Engineer: The target is a HicB family antitoxin from a type II toxin-antitoxin system of Paracraurococcus ruber: MRTFERTYLYPLDVVVGPDVIIITCPDIPEMVACGGDDLAASVHAADDVLVSVLSGYVEGGRAIPVPSPAVGRPIARLPTQMVAKLLLHDVMLIDGVSDQRLAALLGVDRDTVRHLRAPMHSSTVGAIGEAFRAIGLRLVIAAHSVAATEDTAD

The starting design is a 94-residue minibinder: DEKEKKLFEEVFDEIKDISQELLEIKKIVKNEEEKKKFLELIKIFREAHKEFTDFIKDGDDDDDDDGFKRVKKHFKELREELEKFLEDLKKKNQ

Modelled complex:
């Protein structure tokens, strides 16, 4: 039985200077975010930057980087729908499933698949689930305790 | 399609270089004026990222070479400005 599991929990490196907070991601060299002296605002800005960078990975046909262990670092908050689309992207990439092939399997046009795969475009959970079913998988969702990452306790 | 993927890679290469240069500048920025310049460049980088993401999100079936080249040029110009800033900082710190 084949299983493909990925959590997309990206740790953030927070560097606090006198008047600036700079946030990077060890797994994603393109990700740099900056807030003033407000940590919460800086982490929020980092989430937005990471969303845009990962969307670019999908559009560029690149594999999504495997996250490093958190080791007490904050974890970037990705929208749940985006996480599902990142997983779909990685599975399609590994299995060599093109947008055209997925469109044929679903019986829809390529624009519908392009929107379904676009991480920042809104899609229903049902539509995403049908995409997984069409490529021979069942999307299974689990919830994990956030207590393992102390600084994400808001 | 192959041409479009290459354009994506070129934009990613610029973004990666920008990120590396920002990290180097962060290590040596000291005074208030340098910090303000650095924050301004980071803000411009975030705006360029948003522009790139909006371009990707609004992409249709048509291949827009001019759009990709405009986005890439924006990132390249930012990277070159960061390089100059980094060089100026290194001269001060000798």
């Amino acid at each position: 039985m084949r299983t493909f599991e990925r959590t997309y929990l990206y740790p953030l490196d927070v560097v606090v200077g006198p008047d600036v907070i700079i946030i990077t991601c060890p797994d994603i060299p393109e990700m740099v975010a900056c807030g003033g002296d407000d940590l919460a605002a800086s982490v929020h800005a980092a989430d937005d930057v990471l969303v845009s960078v990962l969307s670019g990975y999908v559009e560029g046909g690149r594999a999504i980087p495997v996250p490093s262990p958190a080791v007490g670092r904050p974890i970037a908050r990705l929208p749940t729908q985006m996480v599902a689309k990142l997983l779909l992207h990685d599975v399609m990439l590994i299995d060599g499933v093109s947008d055209q092939r997925l469109a044929a399997l679903l019986g829809v046009d390529r624009d519908t698949v392009r929107h379904l795969r676009a991480p920042m475009h809104s899609s229903t959970v049902g539509a995403i689930g049908e995409a997984f079913r069409a490529i021979g998988l069942r999307l299974v969702i689990a919830a994990h305790s956030v207590a393992a990452t102390e600084d994400t306790a808001d | 399609d192959e041409k479009e993927k290459k354009l994506f890679e070129e934009v990613f290469d610029e973004i990666k270089d920008i990120s590396q240069e920002l990290l180097e500048i962060k290590k040596i920025v000291k005074n208030e004026e340098e910090k303000k310049k650095f924050l301004e460049l980071i803000k411009i980088f975030r705006e360029a990222h948003k522009e790139f993401t909006d371009f990707i999100k609004d992409g249709d079936d048509d291949d827009d070479d001019d759009g990709f080249k405009r986005v890439k040029k924006h990132f390249k110009e930012l990277r070159e400005e960061l390089e100059k800033f980094l060089e100026d900082l290194k001269k001060k710190n000798q």

How does it sit?

Analyst: All structures and outcomes here are computed, and none is backed by experiment. Two binder helices meet the target. On the first, F8 and F12 lie against the target's G56 to R62 stretch, I15, K16 and S19 meet its P29 and E30 loop, and L22, L23 and K26 reach its V32, T24, I22 and V15. On the second, I42 and F45 cover target C34 and V32, while H49 hydrogen bonds to target S52.

Engineer: The first round is F12L+F52Y. Binder F12 touches target G56, Y57 and R62, while F52, on the second helix, has no steady partner. Is the interaction likely to be reinforced?

Analyst: Yes, greatly, by prediction, and this becomes the parent for further mutations. L12 rests on target V53, G56 and Y57, and Y52 grazes target S52 and G56. Leucine may fit more closely against that helix, but neither mutation can be credited alone.

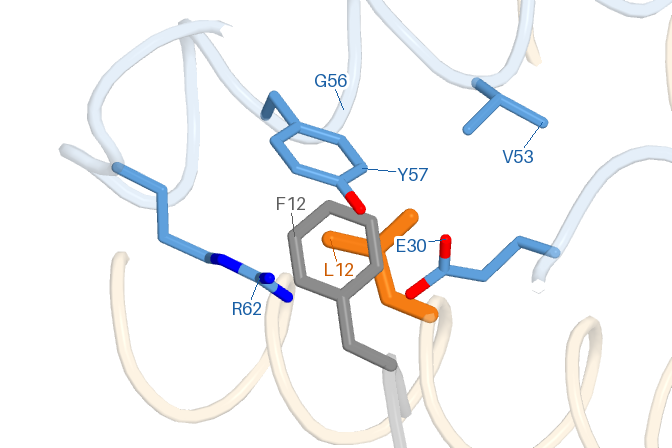
F12L beside target V53, G56, Y57 and R62, with the old side chain gray, the new one orange and target residues blue. Only one of the repeated predictions is pictured each time, with dashes for its possible hydrogen bonds; the text counts only contacts that most of the models share.

Engineer: Binder H49 touches target V49 and hydrogen bonds to S52. Does H49D favour or disfavour complex formation?

Analyst: Formation is predicted to be strongly disfavoured, so the parent stays. D49 keeps the hydrogen bond but loses the packing. A carboxylate is probably costly to bury beside the target's valines.

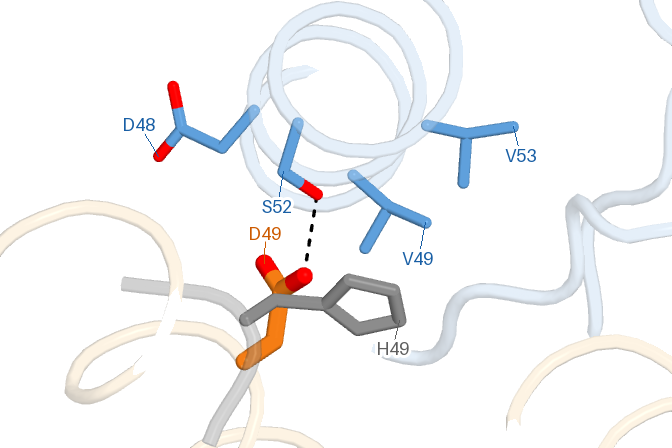
H49D with target D48, V49, S52 and V53.

Engineer: On the second helix, K35 forms a salt bridge with target D19, and I56 leans on target S55. Would K35Y+I56H be preferred over the parent?

Analyst: No, the parent is expected to bind far better. The variant cannot be placed reliably, so its contacts are unknown. Losing either the charge pair or the isoleucine's packing could be responsible.

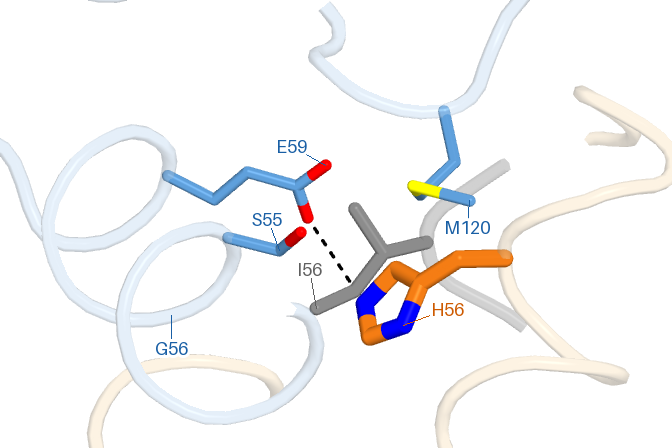
I56H with target S55, G56, E59 and M120.

Engineer: I15, on the first helix, lies against target E30. Summarise the consequence of I15L.

Analyst: Predicted binding is enhanced, and I15L joins the parent. L15 still touches target E30, binder L12 now reaches it too, and binder K26 gains a hydrogen bond to the backbone of target V20, although binder S19 loses its bond to E30. Moving the side chain's branch may let the helix settle better.

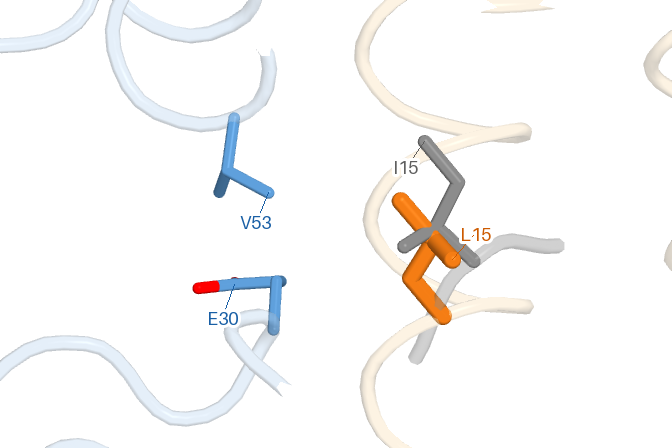
I15L with target E30 and V53.

Engineer: Binder Y52 now rests on target S52 and hydrogen bonds to its backbone. Does Y52W improve recognition?

Analyst: No, modelled recognition is about the same, and tyrosine stays. W52 also hydrogen bonds to target S52 and touches G56. Both side chains offer a ring and a hydrogen bond donor, which may make them interchangeable here.

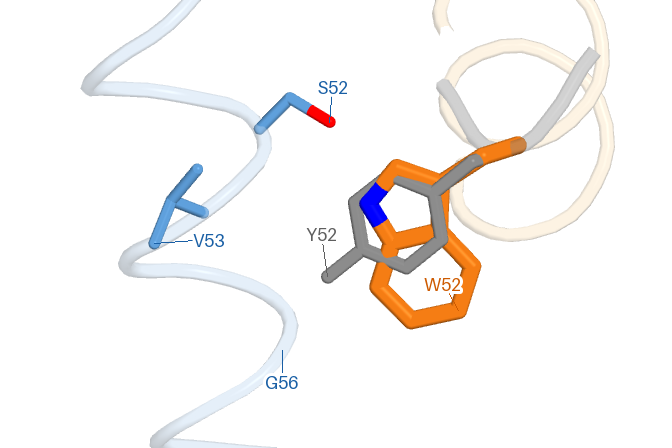
Y52W with target S52, V53 and G56.

Engineer: S19, on the first helix, touches target V32. Is S19K likely to reinforce the interaction?

Analyst: No, it is predicted to leave it as is, so serine remains. K19 keeps that contact, reaches target T24 and hydrogen bonds to the backbone of P29. Binder E9, L15 and L22 lose contacts, however, which may cancel the gain.

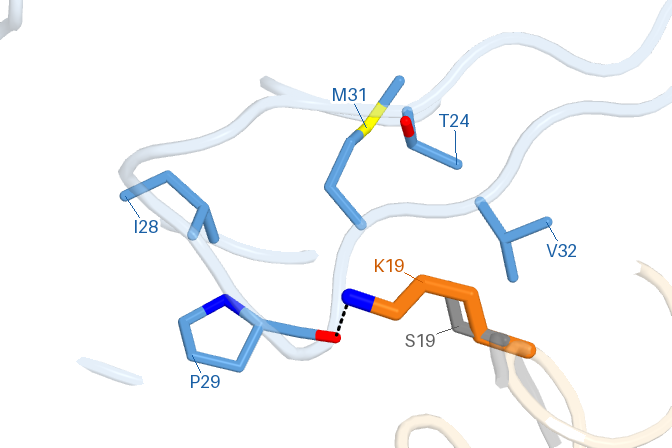
S19K with target T24, P29, M31 and V32.

Engineer: K16A+S19K also shortens binder K16, which lies on target P29 and E30, a helical turn from where S19 meets target V32. Is complex formation favoured or disfavoured?

Analyst: Neither, in the predictions, and the parent is unchanged. A16 touches only target E30, while K19 lies across target T24, P29 and V32 and again bonds to the P29 backbone. Making room beside the new lysine seems to bring no advantage.

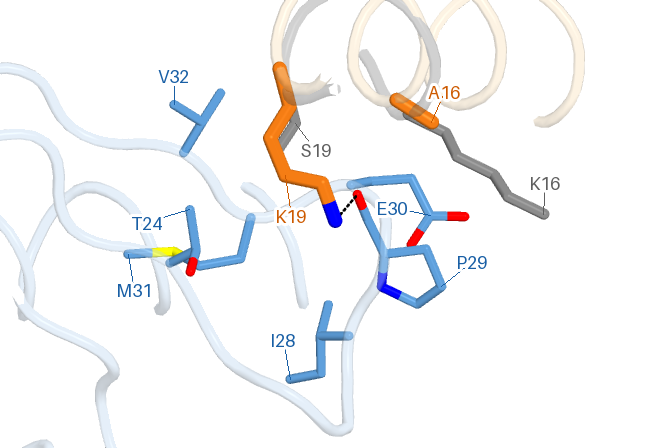
K16A+S19K with target T24, P29, E30 and V32.

Engineer: Would K16A alone, trimming that lysine over target P29 and E30, be preferred over the parent?

Analyst: No, neither is expected to bind better, so K16 stays. Alanine still touches both target residues, suggesting that the part nearest the backbone supplies the useful contact and the charge adds little.

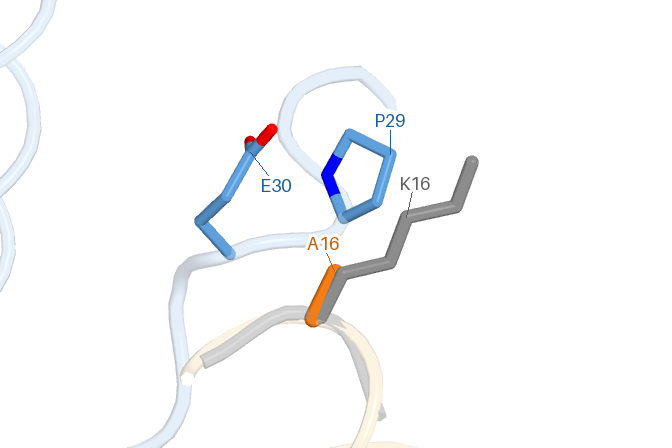
K16A with target P29 and E30.

Engineer: K5, early in the first helix, lies against target G60 and G61. What is the consequence of K5A?

Analyst: Computed binding is essentially unaltered, and the mutation is not kept. A5 retains the contact with target G60 but not G61. The long side chain appears dispensable at this edge of the interface.

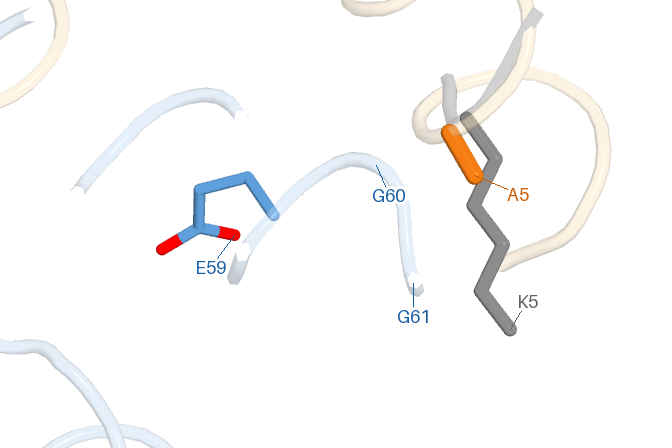
K5A with target E59, G60 and G61.

Engineer: Binder K16 meets target P29 and E30, and binder L23 covers the target's strand residues I22 and T24. Does K16F+L23V improve recognition?

Analyst: No, predicted recognition is unaffected, and the parent stands. F16 sits on target P29, while V23 only brushes the strand. Both mutations may be harmless, or one may offset the other.

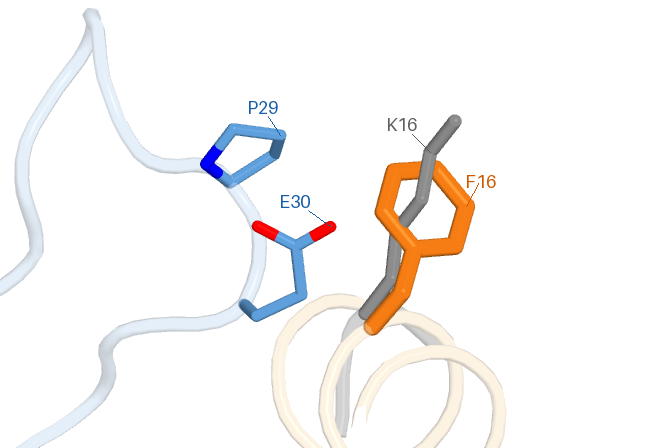
K16F with target P29 and E30.

Engineer: L23T+Y52L changes both helices, replacing the leucine on target I22 and T24 and the tyrosine bonded to target S52. Is the interaction likely to be reinforced?

Analyst: No, it is predicted to be severely undermined, and the pair is dropped. No dependable bound arrangement emerges. Threonine is shorter and more polar than the leucine it replaces, and L52 has neither a ring nor a side-chain donor. Either mutation could matter, or both together.

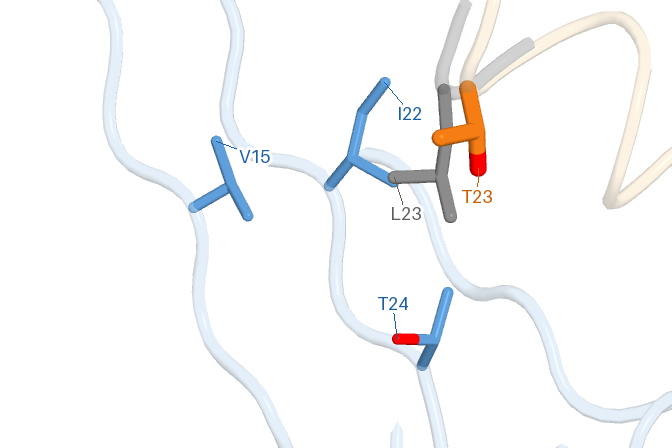
L23T with target V15, I22 and T24.

Engineer: F45, on the second helix, covers target V32 and C34. Does F45N favour or disfavour the complex?

Analyst: It disfavours it in the predictions, so phenylalanine stays. N45 hardly reaches either residue, and binder K26 and Y52 lose their hydrogen bonds to the target backbone. A small amide probably covers this nonpolar patch poorly, loosening the fit elsewhere too.

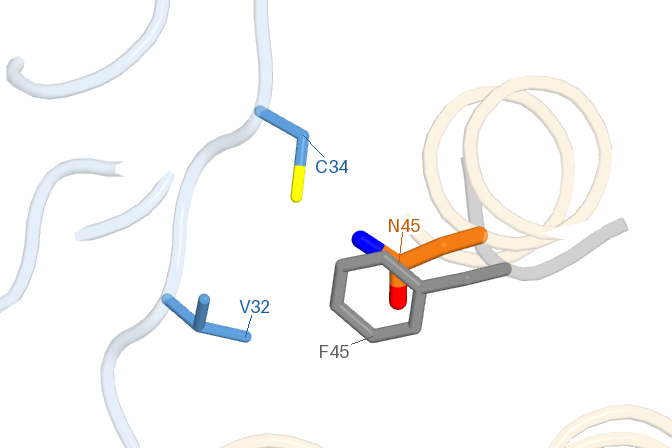
F45N with target V32 and C34.

Engineer: Binder F8 lies on target G56 and E59, and binder S19 on target V32. Would F8L+S19D be preferred over the parent?

Analyst: No, the parent is predicted to bind far better and is kept. The variant's placement is too uncertain to show why. Leucine may cover the glycine less well than a flat ring does, and aspartate would bring negative charge near the target's E30 and backbone carbonyls. The two effects cannot be separated.

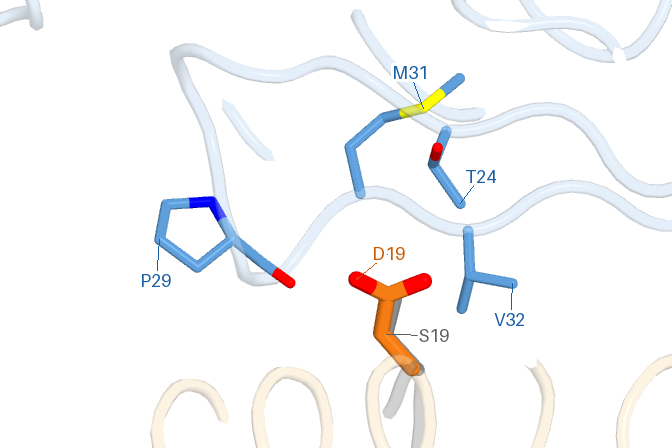
S19D with target T24, P29, M31 and V32.

Engineer: L39, on the second helix, touches D19 in a target loop. Summarise the effect of L39R.

Analyst: Expected binding is unaltered, and leucine stays. R39 forms a salt bridge with target D19, but water may compete for both charges well enough to leave little net gain.

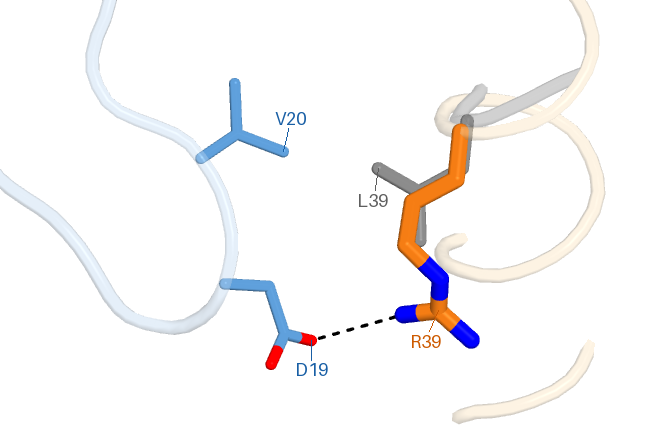
L39R with target D19 and V20.

Engineer: F8Q+K16N puts amides in place of the ring on target G56 and E59 and the lysine on target P29 and E30. Does recognition improve?

Analyst: No, modelled recognition worsens sharply, and the parent stays. Q8 keeps target E59 but loses G56, N16 only skims its loop, and binder Y52 loses its bond to the target backbone. Since position 16 tolerates alanine, the missing F8 ring is the likelier cause, though that is not isolated.

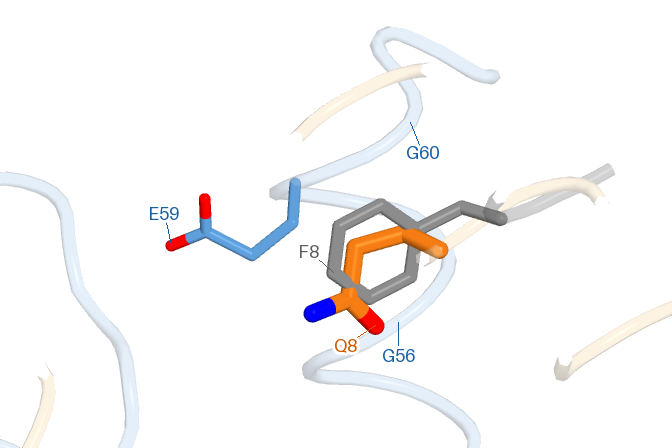
F8Q with target G56, E59 and G60.

Engineer: K16R keeps the positive charge over target P29 and E30. Is it likely to reinforce the interaction?

Analyst: No, the predicted interaction is much the same, so lysine remains. R16 keeps both contacts and adds a salt bridge with target E30, but also approaches target R62. Attraction and repulsion may balance.

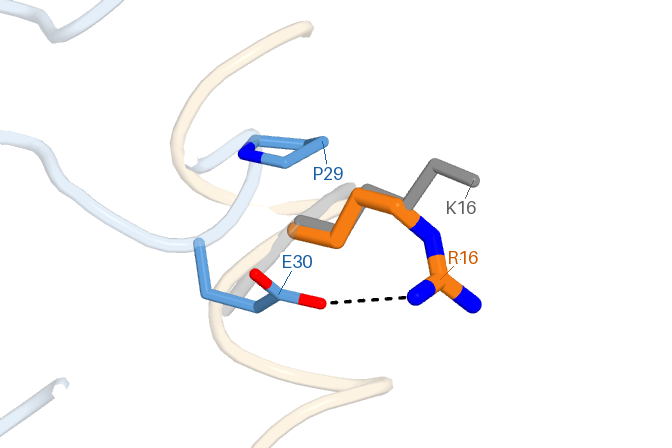
K16R with target P29 and E30.

Engineer: In this parent, binder H49 only grazes target V32, V49, S52 and V53, while binder K57 rests on target M120. Is complex formation favoured or disfavoured by H49A+K57L?

Analyst: Strongly disfavoured, by prediction, and the parent is retained. There is no trustworthy pose to inspect. Together with H49D, this suggests the histidine matters, although its light contacts do not explain so large a loss and K57L may contribute.

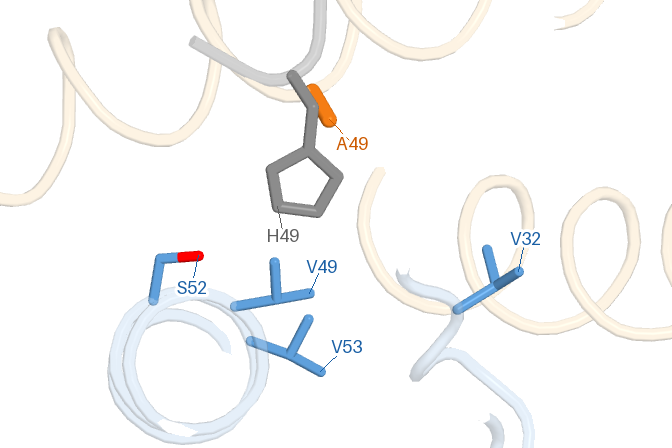
H49A, with the variant laid onto the parent's pose, beside target V32, V49, S52 and V53.

Engineer: Which design comes out best overall?

Analyst: F12L+I15L+F52Y, which has a confidently modelled interface and is predicted to bind far better than the start: DEKEKKLFEEVLDELKDISQELLEIKKIVKNEEEKKKFLELIKIFREAHKEYTDFIKDGDDDDDDDGFKRVKKHFKELREELEKFLEDLKKKNQ

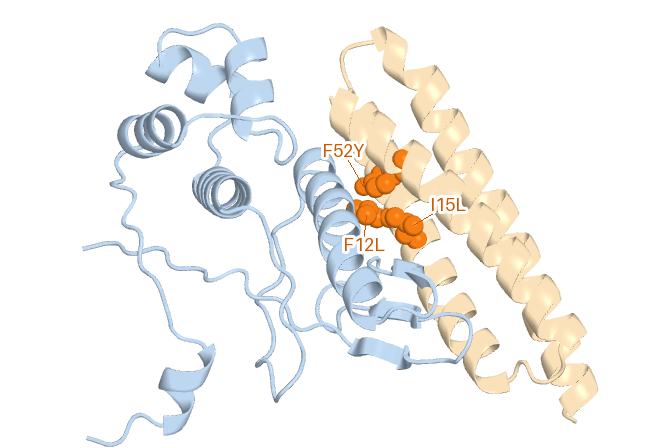
The whole final complex, with the target pale blue, the binder pale orange and side chains that differ from the start as orange spheres.

Engineer: What does this target want from a binder?

Analyst: The predictions favour close, largely nonpolar packing from both helices. On the first, they favour a ring at position 8 over target G56 and E59, and leucines at 12 and 15 around target Y57 and E30, with a nonpolar residue at 23 facing target I22 and T24. On the second, they favour phenylalanine at 45 over target V32 and C34, histidine at 49, and tyrosine or tryptophan at 52 to hydrogen bond with target S52. Single mutations support the choices at 15, 45 and 49, while the others rest mainly on paired ones.

Binder positions 5, 16 and 39 allow some variation, but new salt bridges from 16 or 39 bring no predicted gain, and neither does lysine at 19. The predictions argue against aspartate at 49 and a small polar residue at 45. Less certainly, because the mutations come in pairs, they warn against losing the rings at 8 or 52, placing aspartate at 19 or threonine at 23, and giving up binder K35, I56 or K57.